# Mutations in a minibinder against a DUF11 domain-containing protein

The target is a DUF11 domain-containing protein from Pseudomonadota.

Target sequence: MRPITTASLFALLAVFSSVVHSTEDVKIDLQVHLVQMDTNGQEVFKPARQANPGDILQYKVICRNQGDTLARDVMATLPVPAKELVFVKDKSDLQNLQASMDGSVFGDLPLKKISKTPDGRILTVDADPADYRFLRWSVGDIPAKKSATMYARMRVAPGNNLIAGGQQ

Starting binder sequence: MSAGEKYMRAYDEARDEFLRRYREGESEEELREEFAERMAREIEKFGLTRLFISPEALLLIFPSLFRRR

This is the structural model for those sequences.
């Protein structure tokens, strides 16, 4: 094996790594705000330092392409802690959104599930939004040094939530 | 079992352990750090890269669990 061949092998690995690094230059930032209503019926956004059952949280998902090249086919995935939070469609970005109950199978809203009747028949029914465990946006292409933003709203679950020191 | 299902189970286990230890009087700050570190490892292990959610962002998912004075 010649020394030039060895250098060429490292160059091939560097090229391979460059392709991987172009997708790694997309960073996802997450901001969360508590959504409240003032006395005039206007929404006010507060830092989400704590929340009580029934409260609405707004998640702002920011995909930043920090790289020098186009990021292609970017997907943004936001987990939903279903025992604590329930996805709410109202004022969420629904365009290019799919969801999943298991993190493997993603589909359009409303998600469907198979149900079996007591007499053994198989039905397809709408899944409960409380069973949504992942949200995923097809963001598409993000130009170098640009960002894309998606919003999702979630309600704090009432029945199963443990609120340390909180009010009902 | 899929990577998503493995994540969901790890999340549920970590949350339940967090809440149990918090009720037993362990430091919230230490518990949040341990939770974040565990979930970062699970995200990496299951191929859910930092490209989607950073460990620090996961802490923001739980403001409702721990009332701050």
């Amino acid at each position: 094996m010649r020394p030039i061949t060895t250098a060429s092998l490292f160059a091939l690995l560097a090229v391979f790594s460059s392709v991987v690094h172009s997708t790694e230059d997309v960073k996802i930032d997450l901001q969360v705000h508590l959504v409240q209503m003032d006395t005039n019926g206007q929404e006010v956004f507060k830092p989400a330092r704590q929340a009580n059952p029934g409260d609405i949280l707004q998640y702002k998902v920011i995909c930043r392409n920090q790289g020098d090249t186009l990021a292609r086919d970017v997907m943004a995935t936001l987990p939903v802690p279903a025992k604590e939070l329930v996805f709410v469609k109202d004022k969420s970005d629904l365009q290019n959104l799919q969801a999943s109950m298991d993190g493997s199978v993603f589909g359009d809203l409303p998600l469907k599930k198979i149900s079996k009747t007591p007499d053994g028949r198989i039905l397809t029914v709408d899944a409960d939004p409380a069973d949504y465990r992942f949200l995923r946006w097809s963001v598409g292409d993000i130009p170098a040094k640009k960002s894309a933003t998606m919003y999702a709203r979630m309600r704090v679950a009432p029945g199963n939530n443990l609120i340390a020191g909180g009010q009902q | 079992m899929s990577a998503g299902e493995k994540y969901m189970r790890a999340y549920d286990e970590a949350r339940d352990e967090f809440l149990r230890r918090y009720r037993e009087g362990e430091s919230e700050e230490e518990l949040r750090e341990e939770f974040a570190e565990r979930m970062a490892r699970e995200i990496e292990k299951f191929g859910l890269t930092r490209l989607f959610i950073s460990p620090e962002a996961l802490l923001l998912i739980f403001p409702s669990l721990f009332r701050r004075r």

All structures and effects on binding described here are computed estimates, not measurements.

## F62R

The binder's loop residue Phe62 has no assignable contacts, since the starting design cannot be placed reliably on the target. Arginine here is predicted to diminish binding. The placement stays uncertain, leaving the loss unexplained.

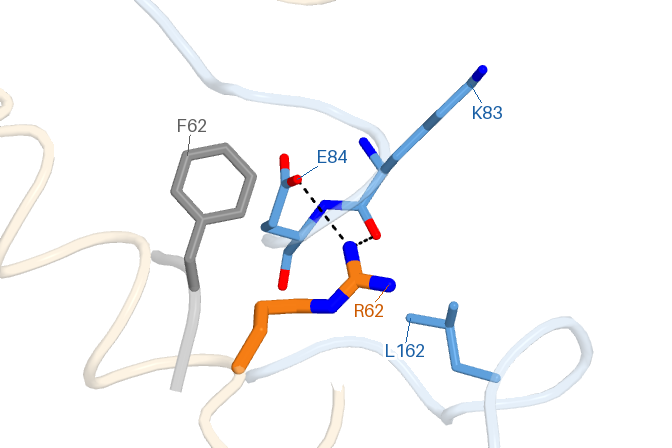
F62R near target Lys83, Glu84 and Leu162, with the old binder overlaid on the new pose (old side chain gray, new orange, target residues blue). Throughout, dashed lines are the polar contacts of just the one model drawn; some don't hold up in repeat predictions, and the text doesn't count them.

## I61D

Aspartate replaces Ile61, a residue of the binder's third helix with no defined partners. Set against the starting design, the mutant is a weaker predicted binder. It too docks ambiguously, though aspartate's poor fit to helices may contribute.

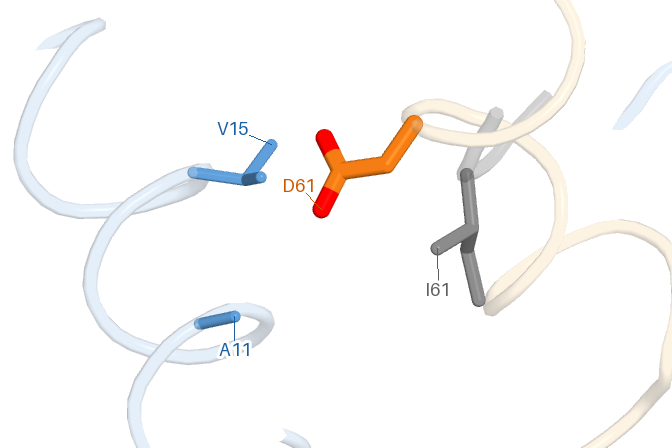
I61D near target Ala11 and Val15, with the old binder overlaid.

## G4H

Gly4, in the binder's first helix and likewise without known contacts, becomes histidine. Modelled engagement is comparable to that of the start. His4 hydrogen-bonds to the backbone of target Gly103 and rests against Gly103, Phe106 and Phe134, but these contacts bring no evident gain and the mutation is dropped.

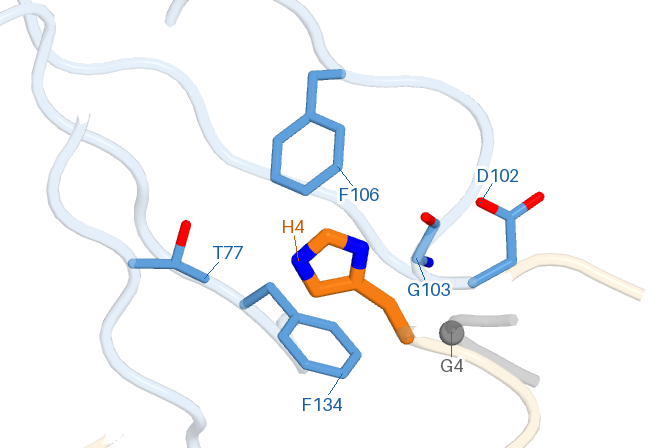
G4H among target Thr77, Asp102, Gly103, Phe106 and Phe134.

## F66R

Here arginine replaces Phe66 of the binder's fourth helix, whose partners are undefined. Predicted binding is diminished. No dependable arrangement emerges, so the loss of a useful nonpolar surface is only a conjecture.

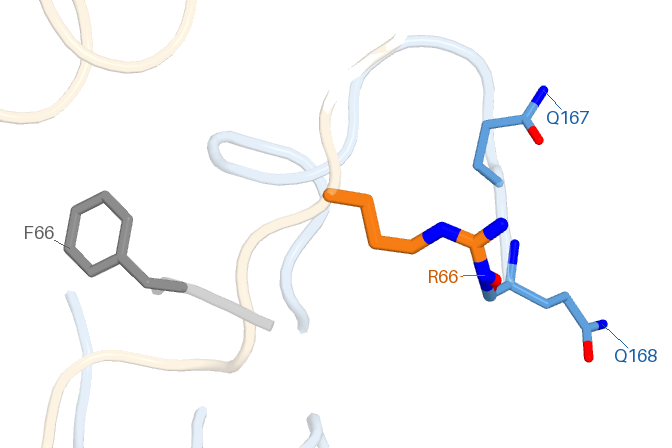
F66R near target Gln167 and Gln168, with the old binder overlaid.

## E5D and P63K

This mutant shortens Glu5 in the binder's first helix and puts lysine for Pro63 in the fourth, both without established contacts. It is expected to bind more weakly than the start. Its position remains unresolved, and the two effects cannot be separated.

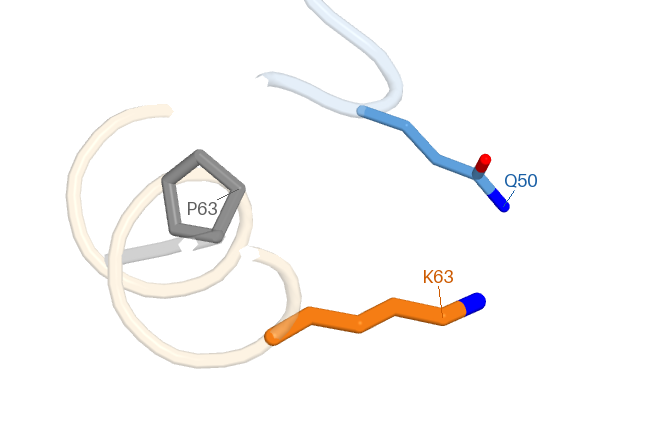
P63K near target Gln50, with the old binder overlaid.

## Y11V

Tyr11, in the first helix of the still unplaced binder, gives way to the smaller valine. Computed engagement is greatly improved, and this becomes the best design so far. The binder now adopts a defined position, although Val11 makes no persistent target contact. The tyrosine ring may have obstructed docking or altered the binder's own packing.

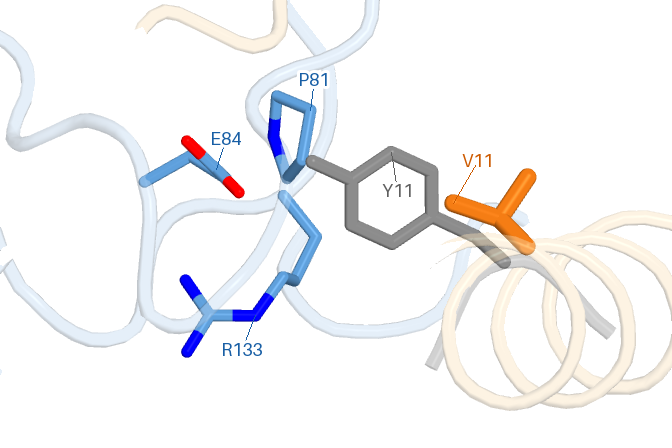
Y11V near target Pro81, Glu84 and Arg133.

## P63K

In the Y11V design, binder Pro63 nestles against target Glu84, Leu85 and Val156. Here lysine is examined alone, and predicted binding is sharply diminished. The defined docking is lost. A long, charged chain probably suits this largely nonpolar site poorly, and it lacks proline's restraint on the backbone.

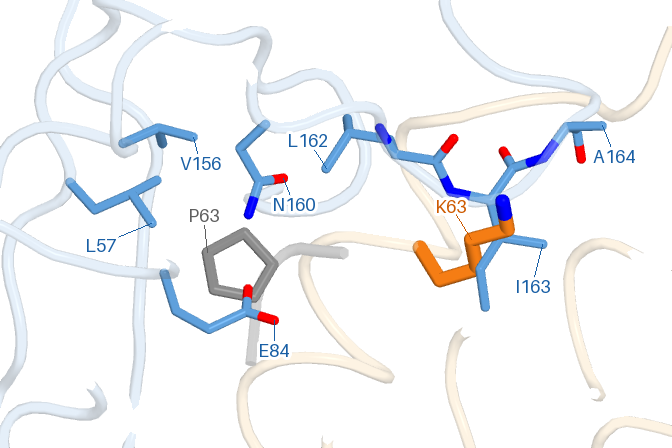
P63K laid onto the earlier pose, near target Leu57, Glu84, Val156 and Ile163.

## R15N and R50S

Binder Arg15, in the first helix, forms a salt bridge with target Glu84, while the binder's loop residue Arg50 hydrogen-bonds to target Thr23. Set against the best design so far, the double mutant is a far weaker predicted binder. Asn15 still hydrogen-bonds to Glu84, and Ser50 only grazes target Thr77. Losing the charge pair is a plausible cause, but neither mutation is tested alone.

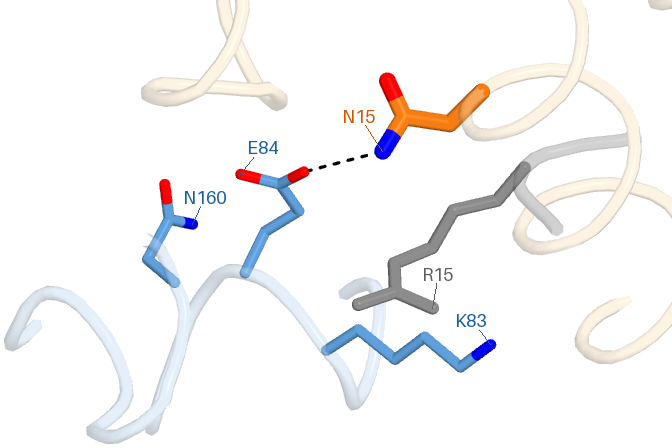
R15N near target Lys83, Glu84 and Asn160.

## L60V

Leu60, in the binder's third helix, lies against target Leu30 and Val32, and its backbone hydrogen-bonds to target Tyr59. With valine, modelled engagement is greatly reduced. Val60 keeps Leu30 and the hydrogen bond but loses Val32, the binder shifts, and its Phe18 leaves target Ile163. Leucine's extra reach seems necessary to span this hydrophobic patch.

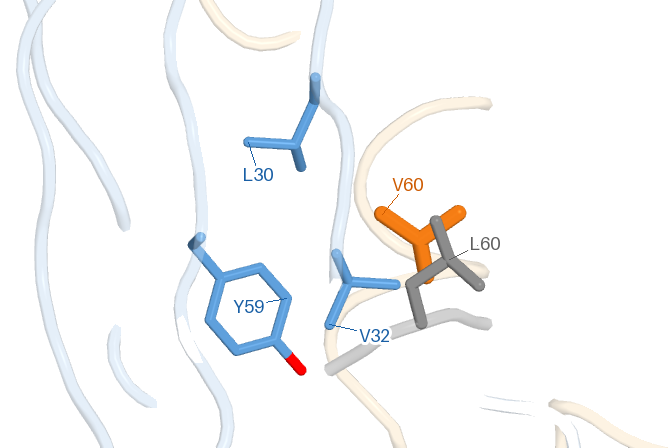
L60V beside target Leu30, Val32 and Tyr59.

## R68F

Arg68, in the binder's tail, touches target Gln50, Gly165 and Gly166. Predicted binding is essentially unaffected by phenylalanine, which is not retained. Phe68 finds no lasting partner, and binder Phe18 and Phe66 lose target Ile163 and Arg49, respectively. Binder Arg69 gains a hydrogen bond to the backbone of target Ala48, so the losses may be minor or offset.

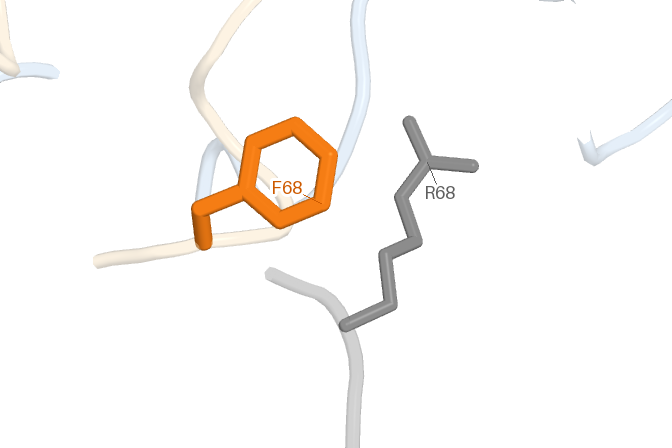
R68F with the old binder overlaid and no target residue close enough to draw.

## L48I

The binder's loop residue Leu48, which has no regular target contact, becomes isoleucine. The mutant is an equivalent predicted binder, and leucine stays. Ile48 is also unengaged, although binder Leu51 now meets target Ile28. An exchange of isomers outside the contact surface apparently matters little.

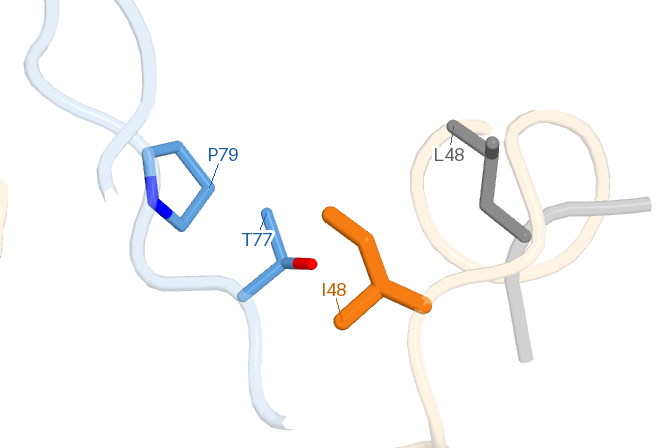
L48I near target Thr77 and Pro79.

## Y22I and I61L

Binder Tyr22, in the first helix, touches target Ile163, and binder Ile61 touches target Tyr59, Pro79 and Pro81. With both mutated, computed engagement is improved, and the pair is carried forward.

Leu61 keeps those partners and adds target Leu30, Leu78 and Leu85, while Ile22 disengages. The binder moves, its Ser2 and Glu5 leaving target Asp102 and its Phe18 leaving Ile163. Leucine may fill the hydrophobic site better, consistent with the poor result for aspartate, but Y22I could also contribute.

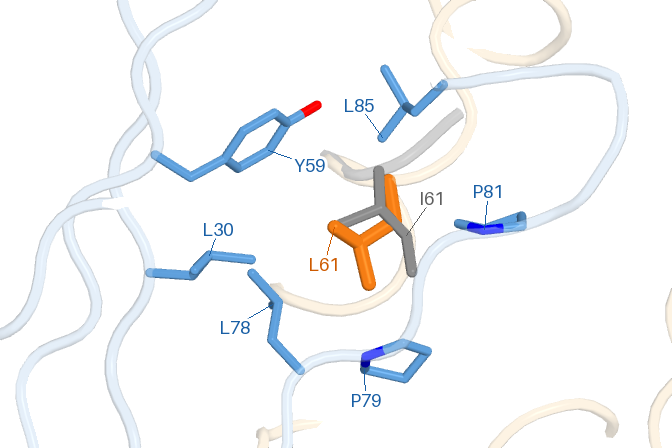
I61L among target Leu30, Tyr59, Leu78, Pro79, Pro81 and Leu85.

## P63N

Binder Pro63 now rests on target Glu84 and Leu85. Here asparagine is examined, and predicted binding is severely diminished. As with lysine, the binder no longer settles in a reliable position. Since a smaller, neutral residue also fails, proline's rigid, nonpolar ring is probably what matters.

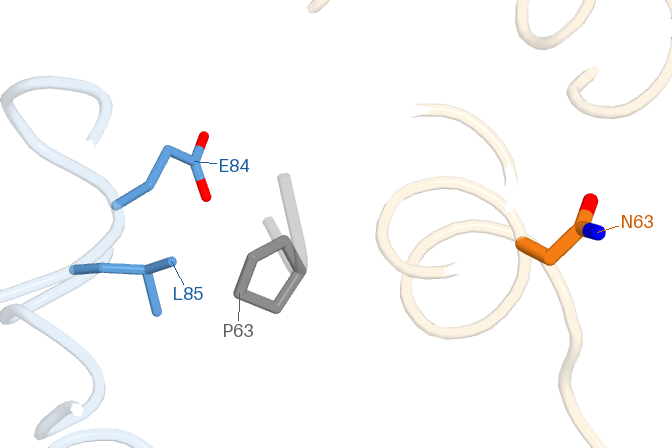
P63N laid onto the earlier pose, beside target Glu84 and Leu85.

## F18Y

Phe18, in the binder's first helix and now without steady target contact, gains a hydroxyl group. Set against the best design so far, the mutant is a far stronger predicted binder and takes its place.

Tyr18 is equally unengaged, but the binder repositions. Its Ser2 hydrogen-bonds to the backbone of target Asp102 and meets Gly103 and Ser104. Binder Tyr7 releases target Phe134, and binder Met8 releases target Asp102 and Arg133. The benefit appears indirect, and these contacts do not clearly explain its size.

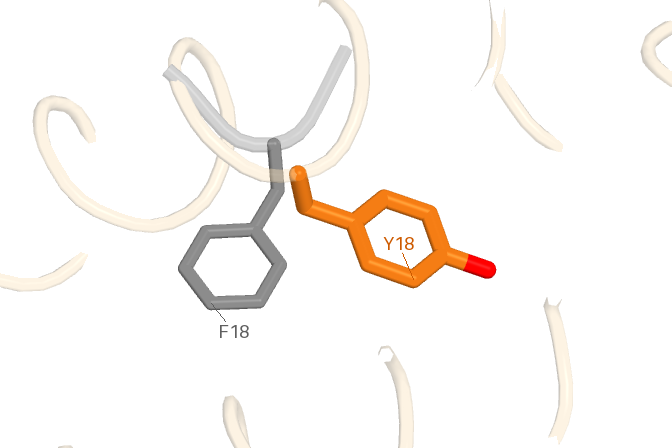
F18Y with the old binder overlaid and no target residue within drawing range.

## F52S and F62S

Serine replaces two binder loop residues: Phe52, which covers target Thr77, Pro79 and Phe134, and Phe62, which covers target Pro81 and Glu84. Modelled engagement is greatly reduced.

Ser52 forms a main-chain hydrogen bond with target Ile28, and Ser62 scarcely reaches Glu84. The shifted binder gains contacts through Gly4, Tyr7 and Met8, but its Leu51 loses backbone pairing with target Thr77, and its Ser2 loses Gly103 and Ser104 on the target. Lost aromatic packing is the likely cost, though each ring's share is unknown.

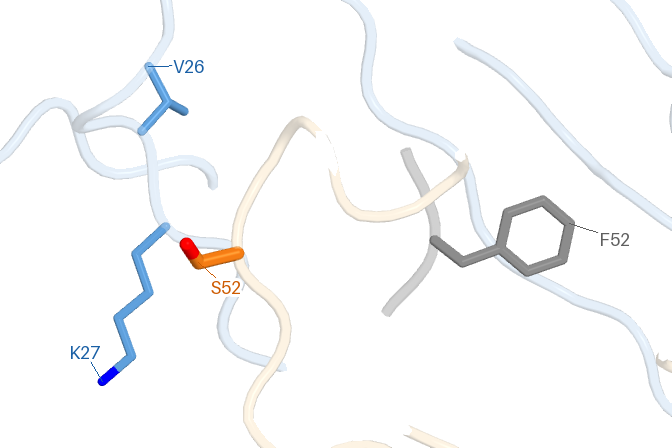
F52S near target Val26 and Lys27, with the old binder overlaid.

## R68K and R69W

In the binder's tail, Arg68 now has no stable partner and Arg69 just brushes target Gln50. Predicted binding is strongly diminished by the two mutations. Lys68 lightly touches Gln50, and Trp69 leans on target Arg49. The binder shifts, bringing its Glu5 near target Asp102 and its Arg15 near target Lys83, while its Ser2 loses packing. These like-charge approaches may outweigh the new contacts.

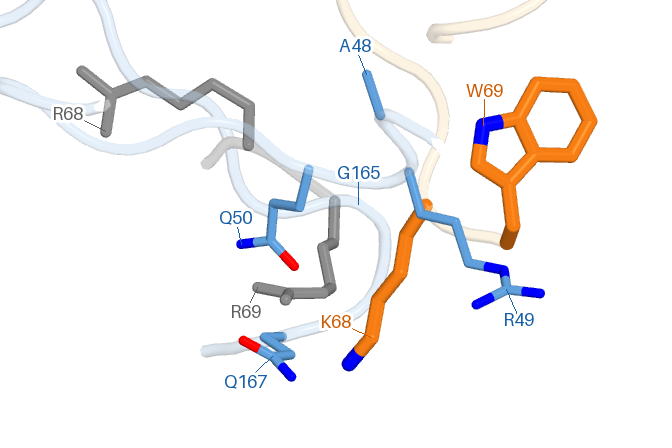
R68K and R69W near target Ala48, Arg49 and Gln50, with the old binder overlaid.

## The resulting design

The best design overall carries Y11V, F18Y, Y22I and I61L. It has a confidently modelled interface and is predicted to bind far better than the start.

Final binder sequence: MSAGEKYMRAVDEARDEYLRRIREGESEEELREEFAERMAREIEKFGLTRLFISPEALLLLFPSLFRRR

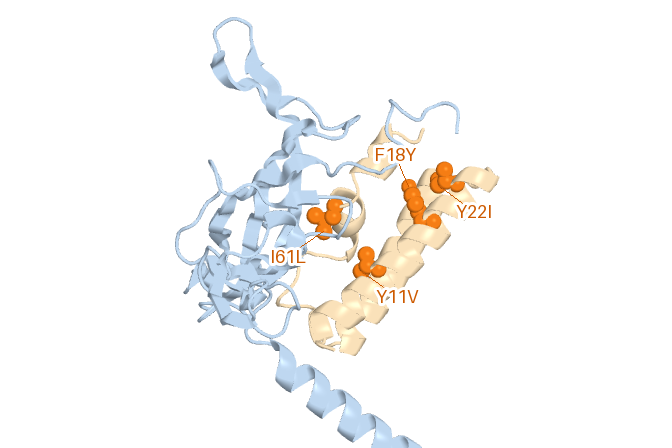
The final complex, with the target pale blue, the binder pale orange and the side chains that differ from the start as orange spheres.

## What the target wants from a binder

The predictions favor a nonpolar run at binder positions 60 to 63. Leu60 spans target Leu30 and Val32, Leu61 fits among Leu30, Tyr59, Pro79, Pro81 and Leu85, and Phe62 covers Pro81. Binder Pro63 sits against target Leu57, Glu84, Leu85 and Val156. Binder Phe52 and Phe66 extend the packing with aromatic rings.

Polar contacts complete the modelled interface. The backbone of binder residues 51 to 54 pairs with target Thr77 and Ile28. Target Glu84 takes a salt bridge from binder Arg15 and hydrogen bonds from binder Ser64.

The predictions also favor valine at binder position 11 and tyrosine at 18, where the largest gains arise without steady target contact. They disfavor shortening Leu60, replacing Pro63 with lysine or asparagine, and putting polar or charged residues at the other nonpolar contact positions. Extra contacts alone, as with G4H, do not guarantee better predicted binding, and even tail mutations can shift the binder so that like charges meet.